The target is a DUF3060 domain-containing protein.

Target sequence: MPDGPSSDAASKAEAGKPAAKPKSQPKSQPKDKSRPVAKDGTNVHACLDARCEVEVRNGQEIQLDGRYGVEEIEVELNGGQATLFVRGNGSTAIASMATTQPGPATAINGVRISAYQVDHDRIILNISHA

Starting binder sequence: DSEEEKARKAVRKIQKKFRELFKLRDNRDDPETQDEYRRIEDELERMIREVAKLFPAGDVNVEFGGYSFVLILKPKNQ

The two are predicted to dock like this:
Amino acid sequence: MPDGPSSDAASKAEAGKPAAKPKSQPKSQPKDKSRPVAKDGTNVHACLDARCEVEVRNGQEIQLDGRYGVEEIEVELNGGQATLFVRGNGSTAIASMATTQPGPATAINGVRISAYQVDHDRIILNISHA
Amino acid sequence: DSEEEKARKAVRKIQKKFRELFKLRDNRDDPETQDEYRRIEDELERMIREVAKLFPAGDVNVEFGGYSFVLILKPKNQ
């Protein structure tokens, strides 16, 4: 085949599409039947300093101590997506992200939040601050 | 907070529309699917701009990322 690997590259020409964002989904899906385990389990008080990995449920509110201007994160699940209500200092920021694959994250006031759904009603939140 | 509830409802409509993009992802190389994908992206952009009107004094950031978007609203003056 004169340019077999190149033929695949040519067939991937993306005429006129926004290519950067709706690209390939993760190739590996969670395959094992045991679900991933959050480092801090369900202990949401581990999130007070904006550094935690916890398992939470739809509608759960997570308290932070406010050192970075974020005092509370409320999580709502809807159809493989999460809505984050990030509250602090009398303000609310609202983010939406897909939860069907690990990786997506948002940052509010430098507080990075990612969410990955591990069950119909459970997600693992990862919270950090640079 | 009634502004948050309005935003919650609006975000749910946007999320429902995003599910239409999820359905198309397996066939994105098909030209007819690419046209539909662009149409849905345009509709999503309009819907997100309508959410921004719920917070006329706030800032709105719109970022698409794969099968995600980030919408940051400030419902009050900051």
């Amino acid at each position: 085949m004169p340019d077999g690997p190149s033929s695949d590259a040519a067939s991937k020409a993306e005429a006129g599409k926004p290519a950067a964002k709706p690209k390939s989904q993760p190739k590996s899906q969670p395959k094992d039947k045991s679900r991933p385990v959050a480092k801090d389990g369900t202990n949401v008080h581990a999130c007070l300093d904006a550094r935690c990995e916890v398992e939470v449920r739809n509608g759960q509110e997570i308290q932070l101590d406010g050192r970075y201007g974020v005092e509370e994160i409320e999580v709502e699940l809807n159809g493989g997506q999460a809505t984050l209500f990030v509250r602090g200092n009398g303000s609310t920021a609202i983010a939406s992200m897909a939860t069907t694959q690990p990786g997506p994250a948002t940052a509010i006031n430098g507080v990075r939040i990612s969410a990955y759904q591990v069950d119909h009603d459970r997600i693992i939140l990862n919270i950090s601050h640079a | 907070d009634s502004e948050e509830e309005k935003a919650r409802k609006a975000v749910r409509k946007i999320q429902k529309k995003f599910r239409e993009l999820f359905k198309l992802r397996d066939n994105r190389d098909d030209p007819e699917t690419q046209d539909e994908y662009r149409r849905i992206e345009d509709e999503l952009e309009r819907m997100i701009r309508e959410v921004a009107k719920l917070f006329p004094a706030g800032d709105v950031n719109v970022e698409f990322g794969g099968y995600s978007f980030v919408l940051i609203l400030k419902p009050k003056n900051q």

Nothing here was measured; every structure and outcome is a computed prediction.

With Arg28Met, Phe69Gln and Leu71His in the binder, the target is predicted to be engaged far worse than by the parent, the best design so far. In the parent, Phe69 rests on target Ser96 and Leu71 grazes target Ile94, while Arg28 has no lasting contact. The candidate cannot be placed reliably, perhaps because its strand loses hydrophobic surface.

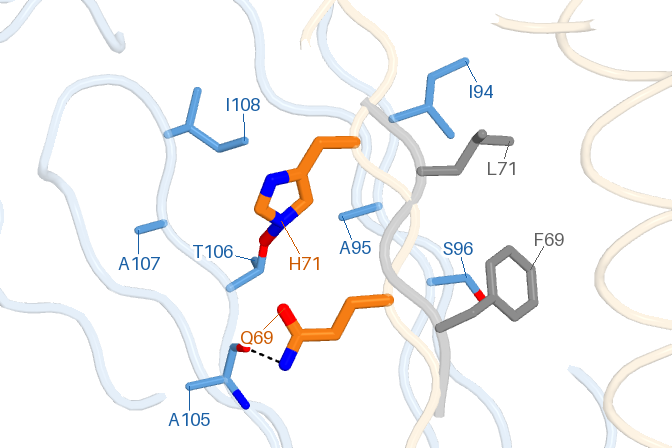
Leu71His and Phe69Gln near target Ile94 and Ser96, with old side chains gray, new ones orange and target residues blue. Dashes in these pictures mark polar contacts in a single prediction; the description keeps to bonds found in a majority of the models.

As a result of Arg8Ala, Arg12Lys and Leu71Asp, much predicted affinity is lost. The parent's Arg8 forms salt bridges with target Glu74 and Glu76, and its Arg12 also pairs with Glu76. No convincing complex emerges, plausibly because alanine cannot pair with these acids and aspartate brings a charge beside target Ile94.

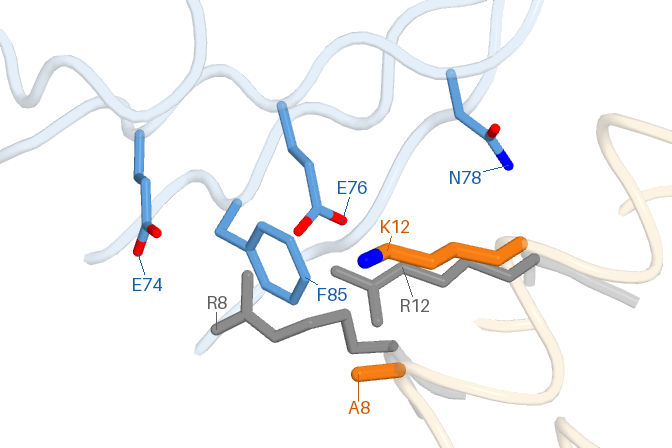
Arg8Ala and Arg12Lys, laid onto the parent's pose, near target Glu74 and Glu76.

Looking at Glu4Arg, Phe22Tyr and Phe64Leu, the computed binding verdict is strongly unfavorable. Binder Glu4 normally pairs with target Arg87 and hydrogen bonds to target Thr92, so arginine could turn attraction into repulsion. Tyrosine also adds a hydroxyl where Phe22 meets target Gln81, while Phe64 has no steady partner. The new pose is too uncertain to apportion blame.

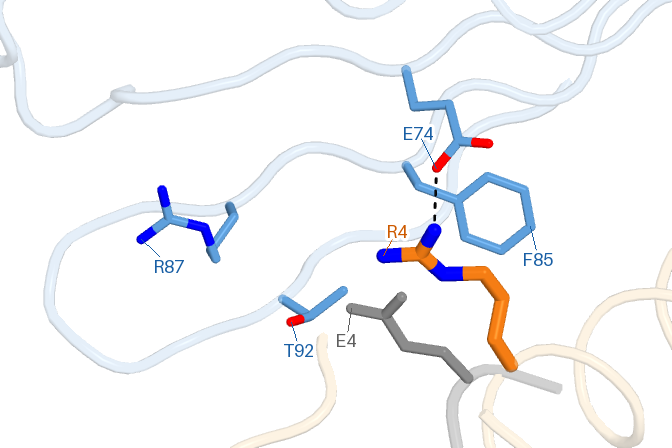
Glu4Arg near target Arg87 and Thr92.

Pro56Ser, Tyr67Gly and Leu71Phe are expected to improve binding greatly. Where leucine only brushes target Ile94, Phe71 lies against it and shares a backbone hydrogen bond with it. The binder shifts, its Arg19 hydrogen bonding to the backbone of target Asn78 and its Ile72 meeting target Ala93. Gly67 skims target Ser96 through Ala98, and position 56 stays out of contact. The larger ring and flexible glycine may help the strands pair, though no edit is isolated. All three are carried forward as the new parent.

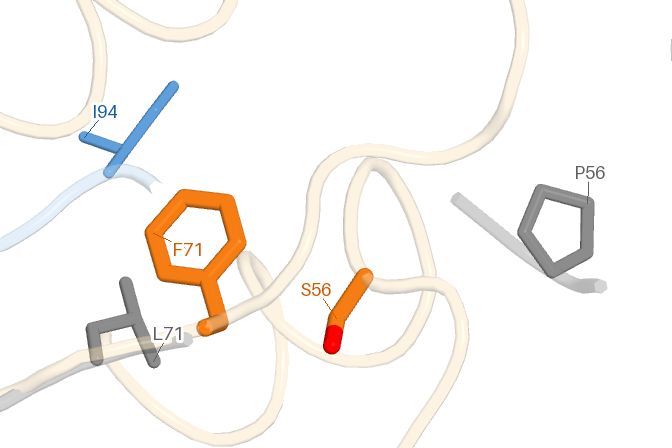
Leu71Phe and Pro56Ser with target Ile94, the old binder laid onto the new pose.

With Gln15Phe, Ser68Val and Leu73Phe in place, modelled engagement is far worse than the parent's. Binder Gln15 hydrogen bonds to target Asn78, Thr83, Ser96 and the Ala82 backbone. Phenylalanine's ring cannot do this, and lies instead across target Thr83 and Ile94 through Ser96 in a shifted pose. Val68 adds contact with target Pro104 and Ala105, while Phe73 keeps its backbone bond to target Thr92 but loses the packing there. The missing polar network is a likely cost.

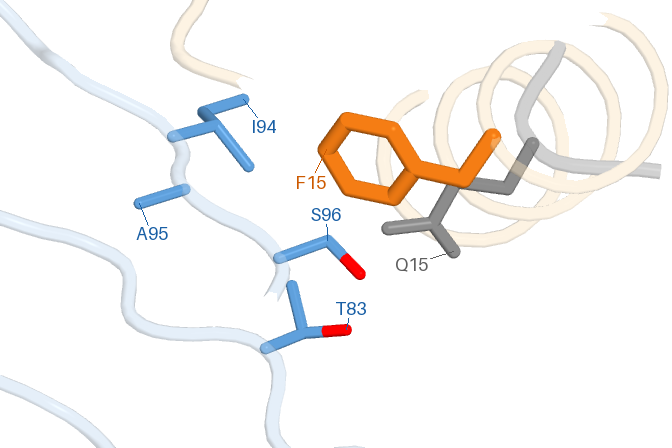
Gln15Phe near target Thr83 and Ser96, the old binder laid onto the new pose.

As a result of Gln15Phe, Phe69Leu and Leu73Phe, predicted affinity falls sharply. The parent's Phe69 and Leu73 pair backbones with target Ser96 and Thr92, respectively, so this candidate alters both ends of the paired stretch while removing the Gln15 amide. It finds no dependable placement.

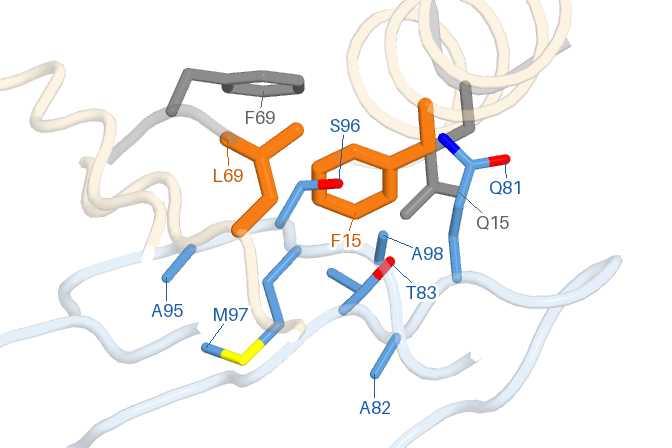
Gln15Phe and Phe69Leu, laid onto the parent's pose, near target Thr83 and Ser96.

For Ser68Val with Phe69Leu, the computed verdict is strongly unfavorable. In the parent, Ser68 sits against target Met97 and Phe69 against target Ser96. The pose becomes uncertain even with binder Gln15 intact. Leucine may be a poor substitute for a broad aromatic face, although valine could also contribute.

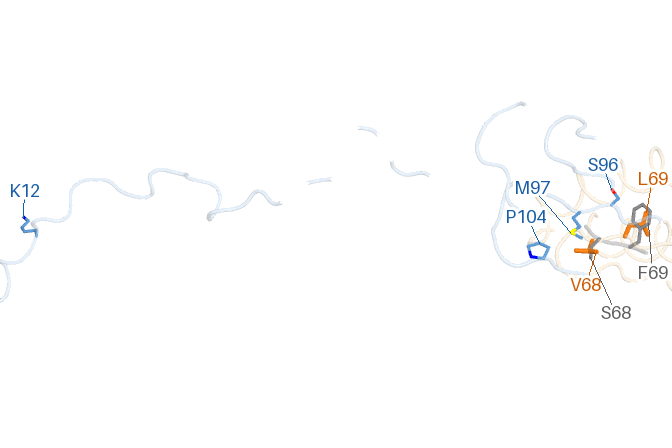
Phe69Leu and Ser68Val near target Ser96, Met97 and Pro104.

Phe22Asn and Lys74Arg are expected to weaken binding greatly. Phe22, on the binder's first helix, covers target Gln81, which the smaller asparagine hardly reaches, and binder Gln15 loses its packing there too. Position 74 has no steady contact before or after, so the lost ring is the likelier cause.

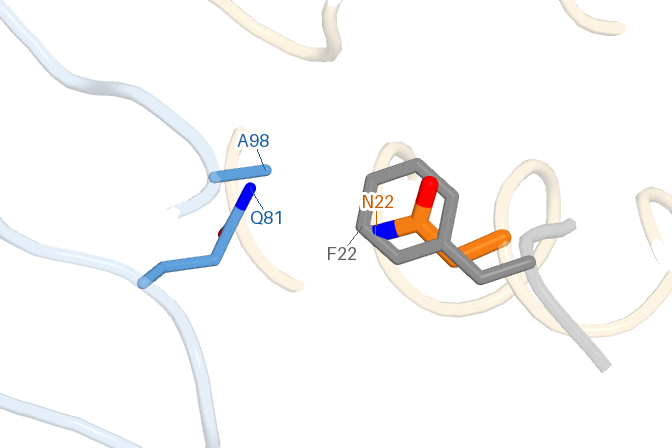
Phe22Asn near target Gln81 and Ala98.

With Asp42Arg and Val70Thr in place, the target is predicted to be engaged about as well as by the parent. Threonine, shaped much like valine, keeps the contact with target Ala95 and adds a hydrogen bond to target Thr106, which may only repay the cost of taking its hydroxyl out of water. Position 42, on the binder's second helix, remains off the interface. Neither edit is kept.

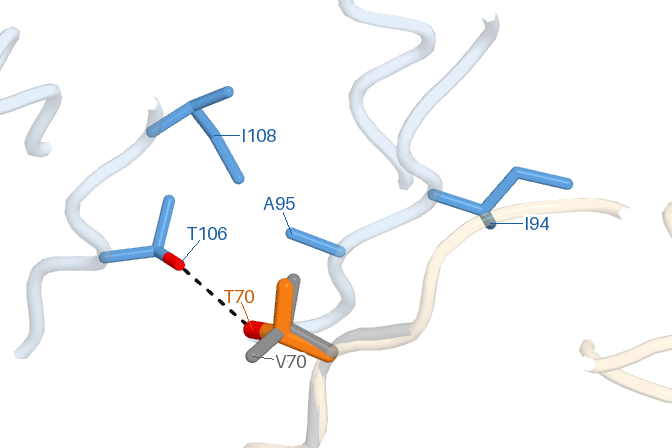
Val70Thr near target Ala95 and Thr106.

As a result of Gln15Phe and Phe69Leu, a great deal of computed affinity is lost. Both parent residues meet target Ser96, one from the helix and one from the strand. Changing them together may undermine that junction, and no credible pose remains.

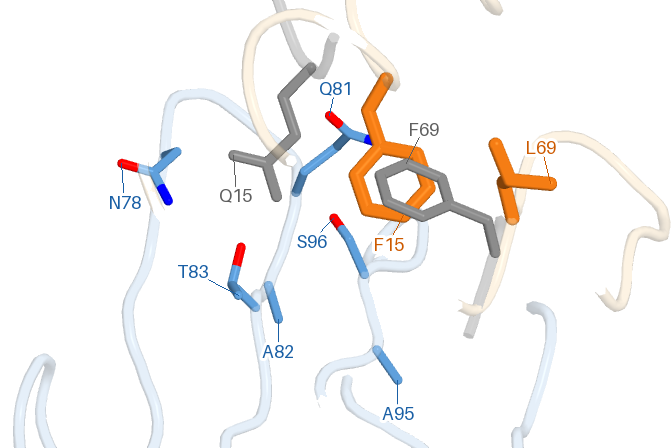
Gln15Phe and Phe69Leu near target Asn78, Thr83 and Ser96.

Looking at Asp1Ser and Ser68Val, the predicted binding verdict is favorable. Binder position 68 exchanges contact with target Met97 for target Pro104, whose nonpolar ring suits valine, although binder Ile72 loses its contact with target Ala93. Position 1 has no steady partner, but its contribution cannot be excluded. Both edits join the parent. Since valine is acceptable here, Phe69Leu probably explains the earlier failure of Ser68Val with Phe69Leu.

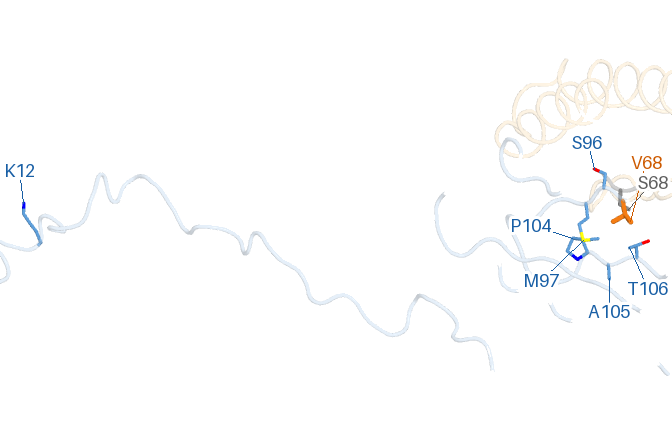
Ser68Val near target Met97 and Pro104.

Phe69Thr and Phe71Tyr are expected to weaken binding severely. The parent's rings lie on target Ser96 and Ile94, and the edited binder has no trustworthy placement. Threonine removes much of one surface, while tyrosine adds a hydroxyl near a hydrophobic patch; either could be responsible.

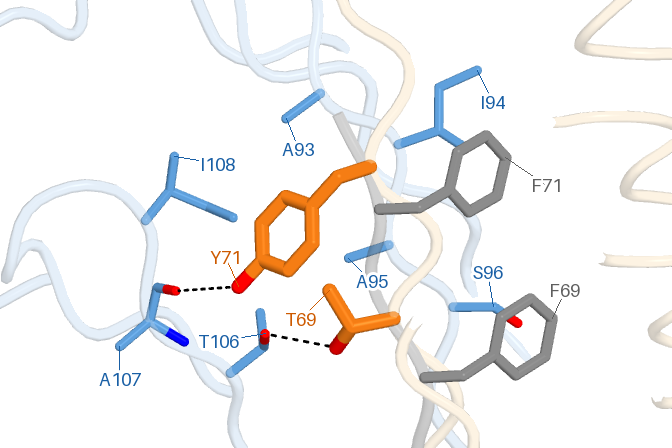
Phe69Thr and Phe71Tyr near target Ile94 and Ser96.

With Gln15Phe and Lys74Arg in place, predicted engagement is far poorer than the parent's. Phe15 again trades hydrogen bonds for nonpolar contact, and Arg74 only grazes target Ser91. As the binder shifts, its Glu4 loses the hydrogen bond to target Thr92 and its Phe22 leaves target Gln81, suggesting a disturbance along the whole helix.

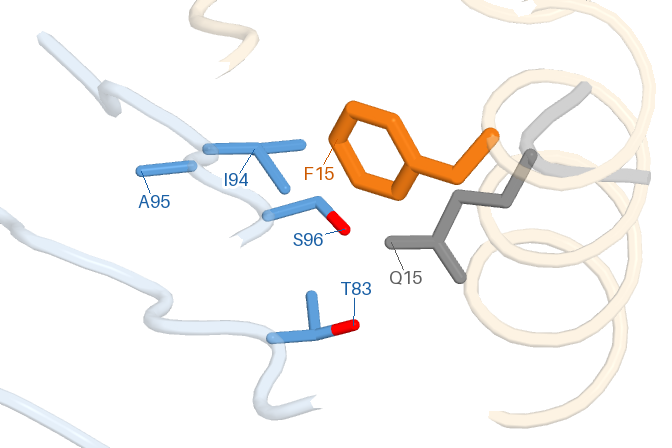
Gln15Phe near target Thr83 and Ile94, the old binder laid onto the new pose.

As a result of Arg19Gly and Val70Thr, modelled affinity is essentially neither gained nor lost. Glycine gives up arginine's hydrogen bond to the target Asn78 backbone and its contact with target Gly79. Thr70 still touches target Ala95 and Ile108 and again bonds to target Thr106. Since Val70Thr also appears in the earlier neutral candidate, Arg19 seems dispensable. The parent is unchanged.

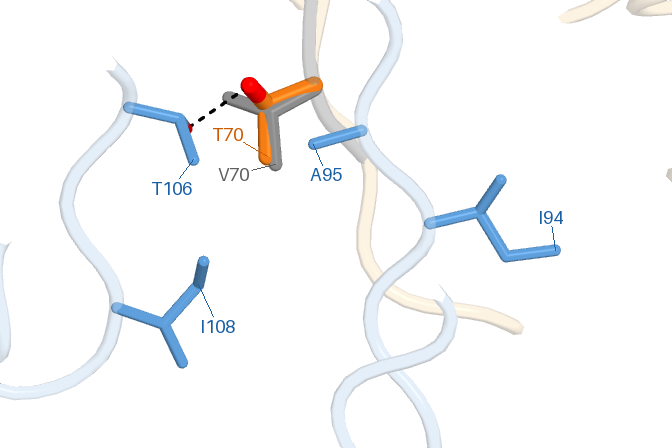
Val70Thr near target Ala95, Thr106 and Ile108.

For Ala7Met, Gln15Phe and Val70Thr, the computed verdict is strongly unfavorable. Met7 loses alanine's faint contact with target Ile94, Thr70 bonds to target Thr106, and Phe15 lies across the target's strands in a shifted pose. With threonine apparently tolerated, suspicion falls mainly on losing Gln15.

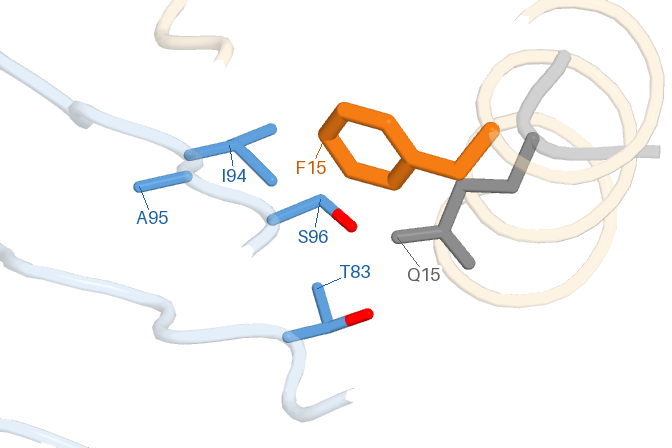
Gln15Phe near target Ala95 and Ser96, the old binder laid onto the new pose.

Gln15Phe and Leu73Phe are expected to weaken binding greatly. Both new rings reach target Ile94, but the binder moves, losing the Gln15 hydrogen bonds and the salt bridge from its Arg8 to target Glu76. Extra hydrophobic contact apparently cannot replace these polar interactions.

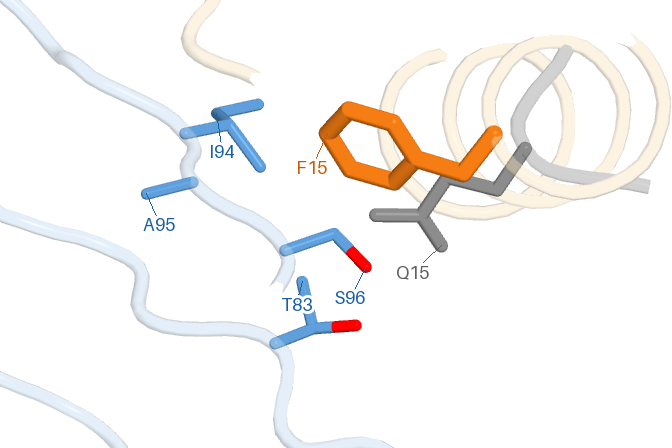
Gln15Phe near target Ile94 and Ser96, the old binder laid onto the new pose.

With Phe22Asn and Leu73Phe in place, the target is predicted to be engaged far worse than by the parent. Asn22 abandons the ring's contacts with target Gln81 and Ala98. Phe73 keeps leucine's interactions with target Thr92 and adds target Ile94, so its own contacts reveal no defect. This again points toward binder position 22, without clearing position 73.

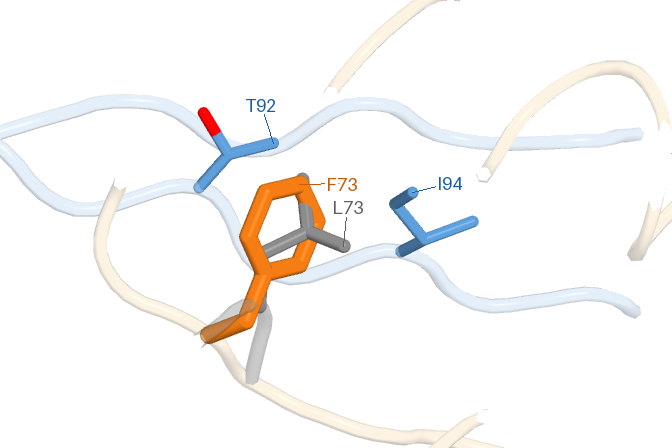
Leu73Phe near target Thr92 and Ile94.

As a result of Phe69Leu and Leu73Phe, predicted affinity drops steeply. The parent's pairing with target Ser96 and Thr92 gives way to an uncertain pose, as in every candidate that replaces binder Phe69. That pattern suggests the ring helps hold the strand in place.

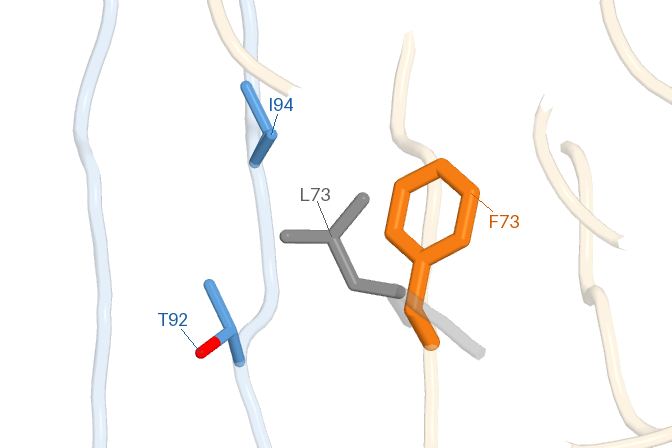
Leu73Phe beside target Thr92 and Ile94.

The best design overall carries Asp1Ser, Pro56Ser, Tyr67Gly, Ser68Val and Leu71Phe. Its interface is confidently modelled, and it is predicted to bind far better than the starting binder.

Final binder sequence: SSEEEKARKAVRKIQKKFRELFKLRDNRDDPETQDEYRRIEDELERMIREVAKLFSAGDVNVEFGGGVFVFILKPKNQ

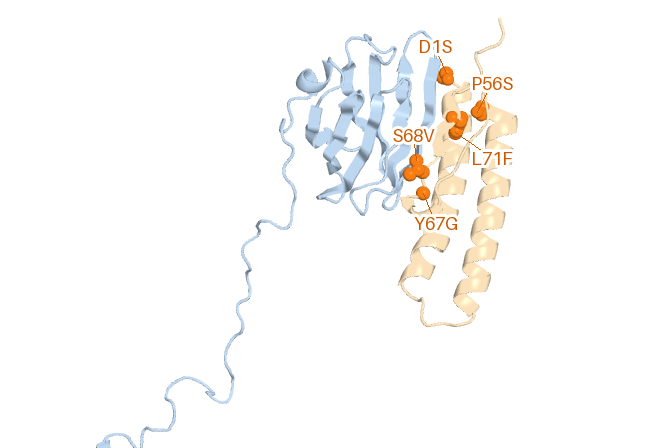
The final complex, with the target pale blue, the binder pale orange and side chains that differ from the start as orange spheres.

The predictions favor a binder that pairs its backbone with the target's strand: binder Gly66, Phe69, Phe71 and Leu73 bond to target Ala98, Ser96, Ile94 and Thr92, respectively. Along this stretch they favor phenylalanine at 69 and 71, with glycine at 67 and valine at 68, though the gains come from grouped edits. Position 70 accepts valine or threonine.

On the binder's helix, they favor glutamine at 15 for hydrogen bonds to target Asn78, Thr83 and Ser96, and phenylalanine at 22 over target Gln81 and Ala98. An acid at binder position 4 complements target Arg87, and arginines at 8 and 12 complement target Glu76, while binder Arg19 appears optional. Edits to avoid, all judged in combination with others, are removing or reversing those paired charges, replacing Phe22 or Phe69, adding polarity at 71, and putting phenylalanine at 15 or 73.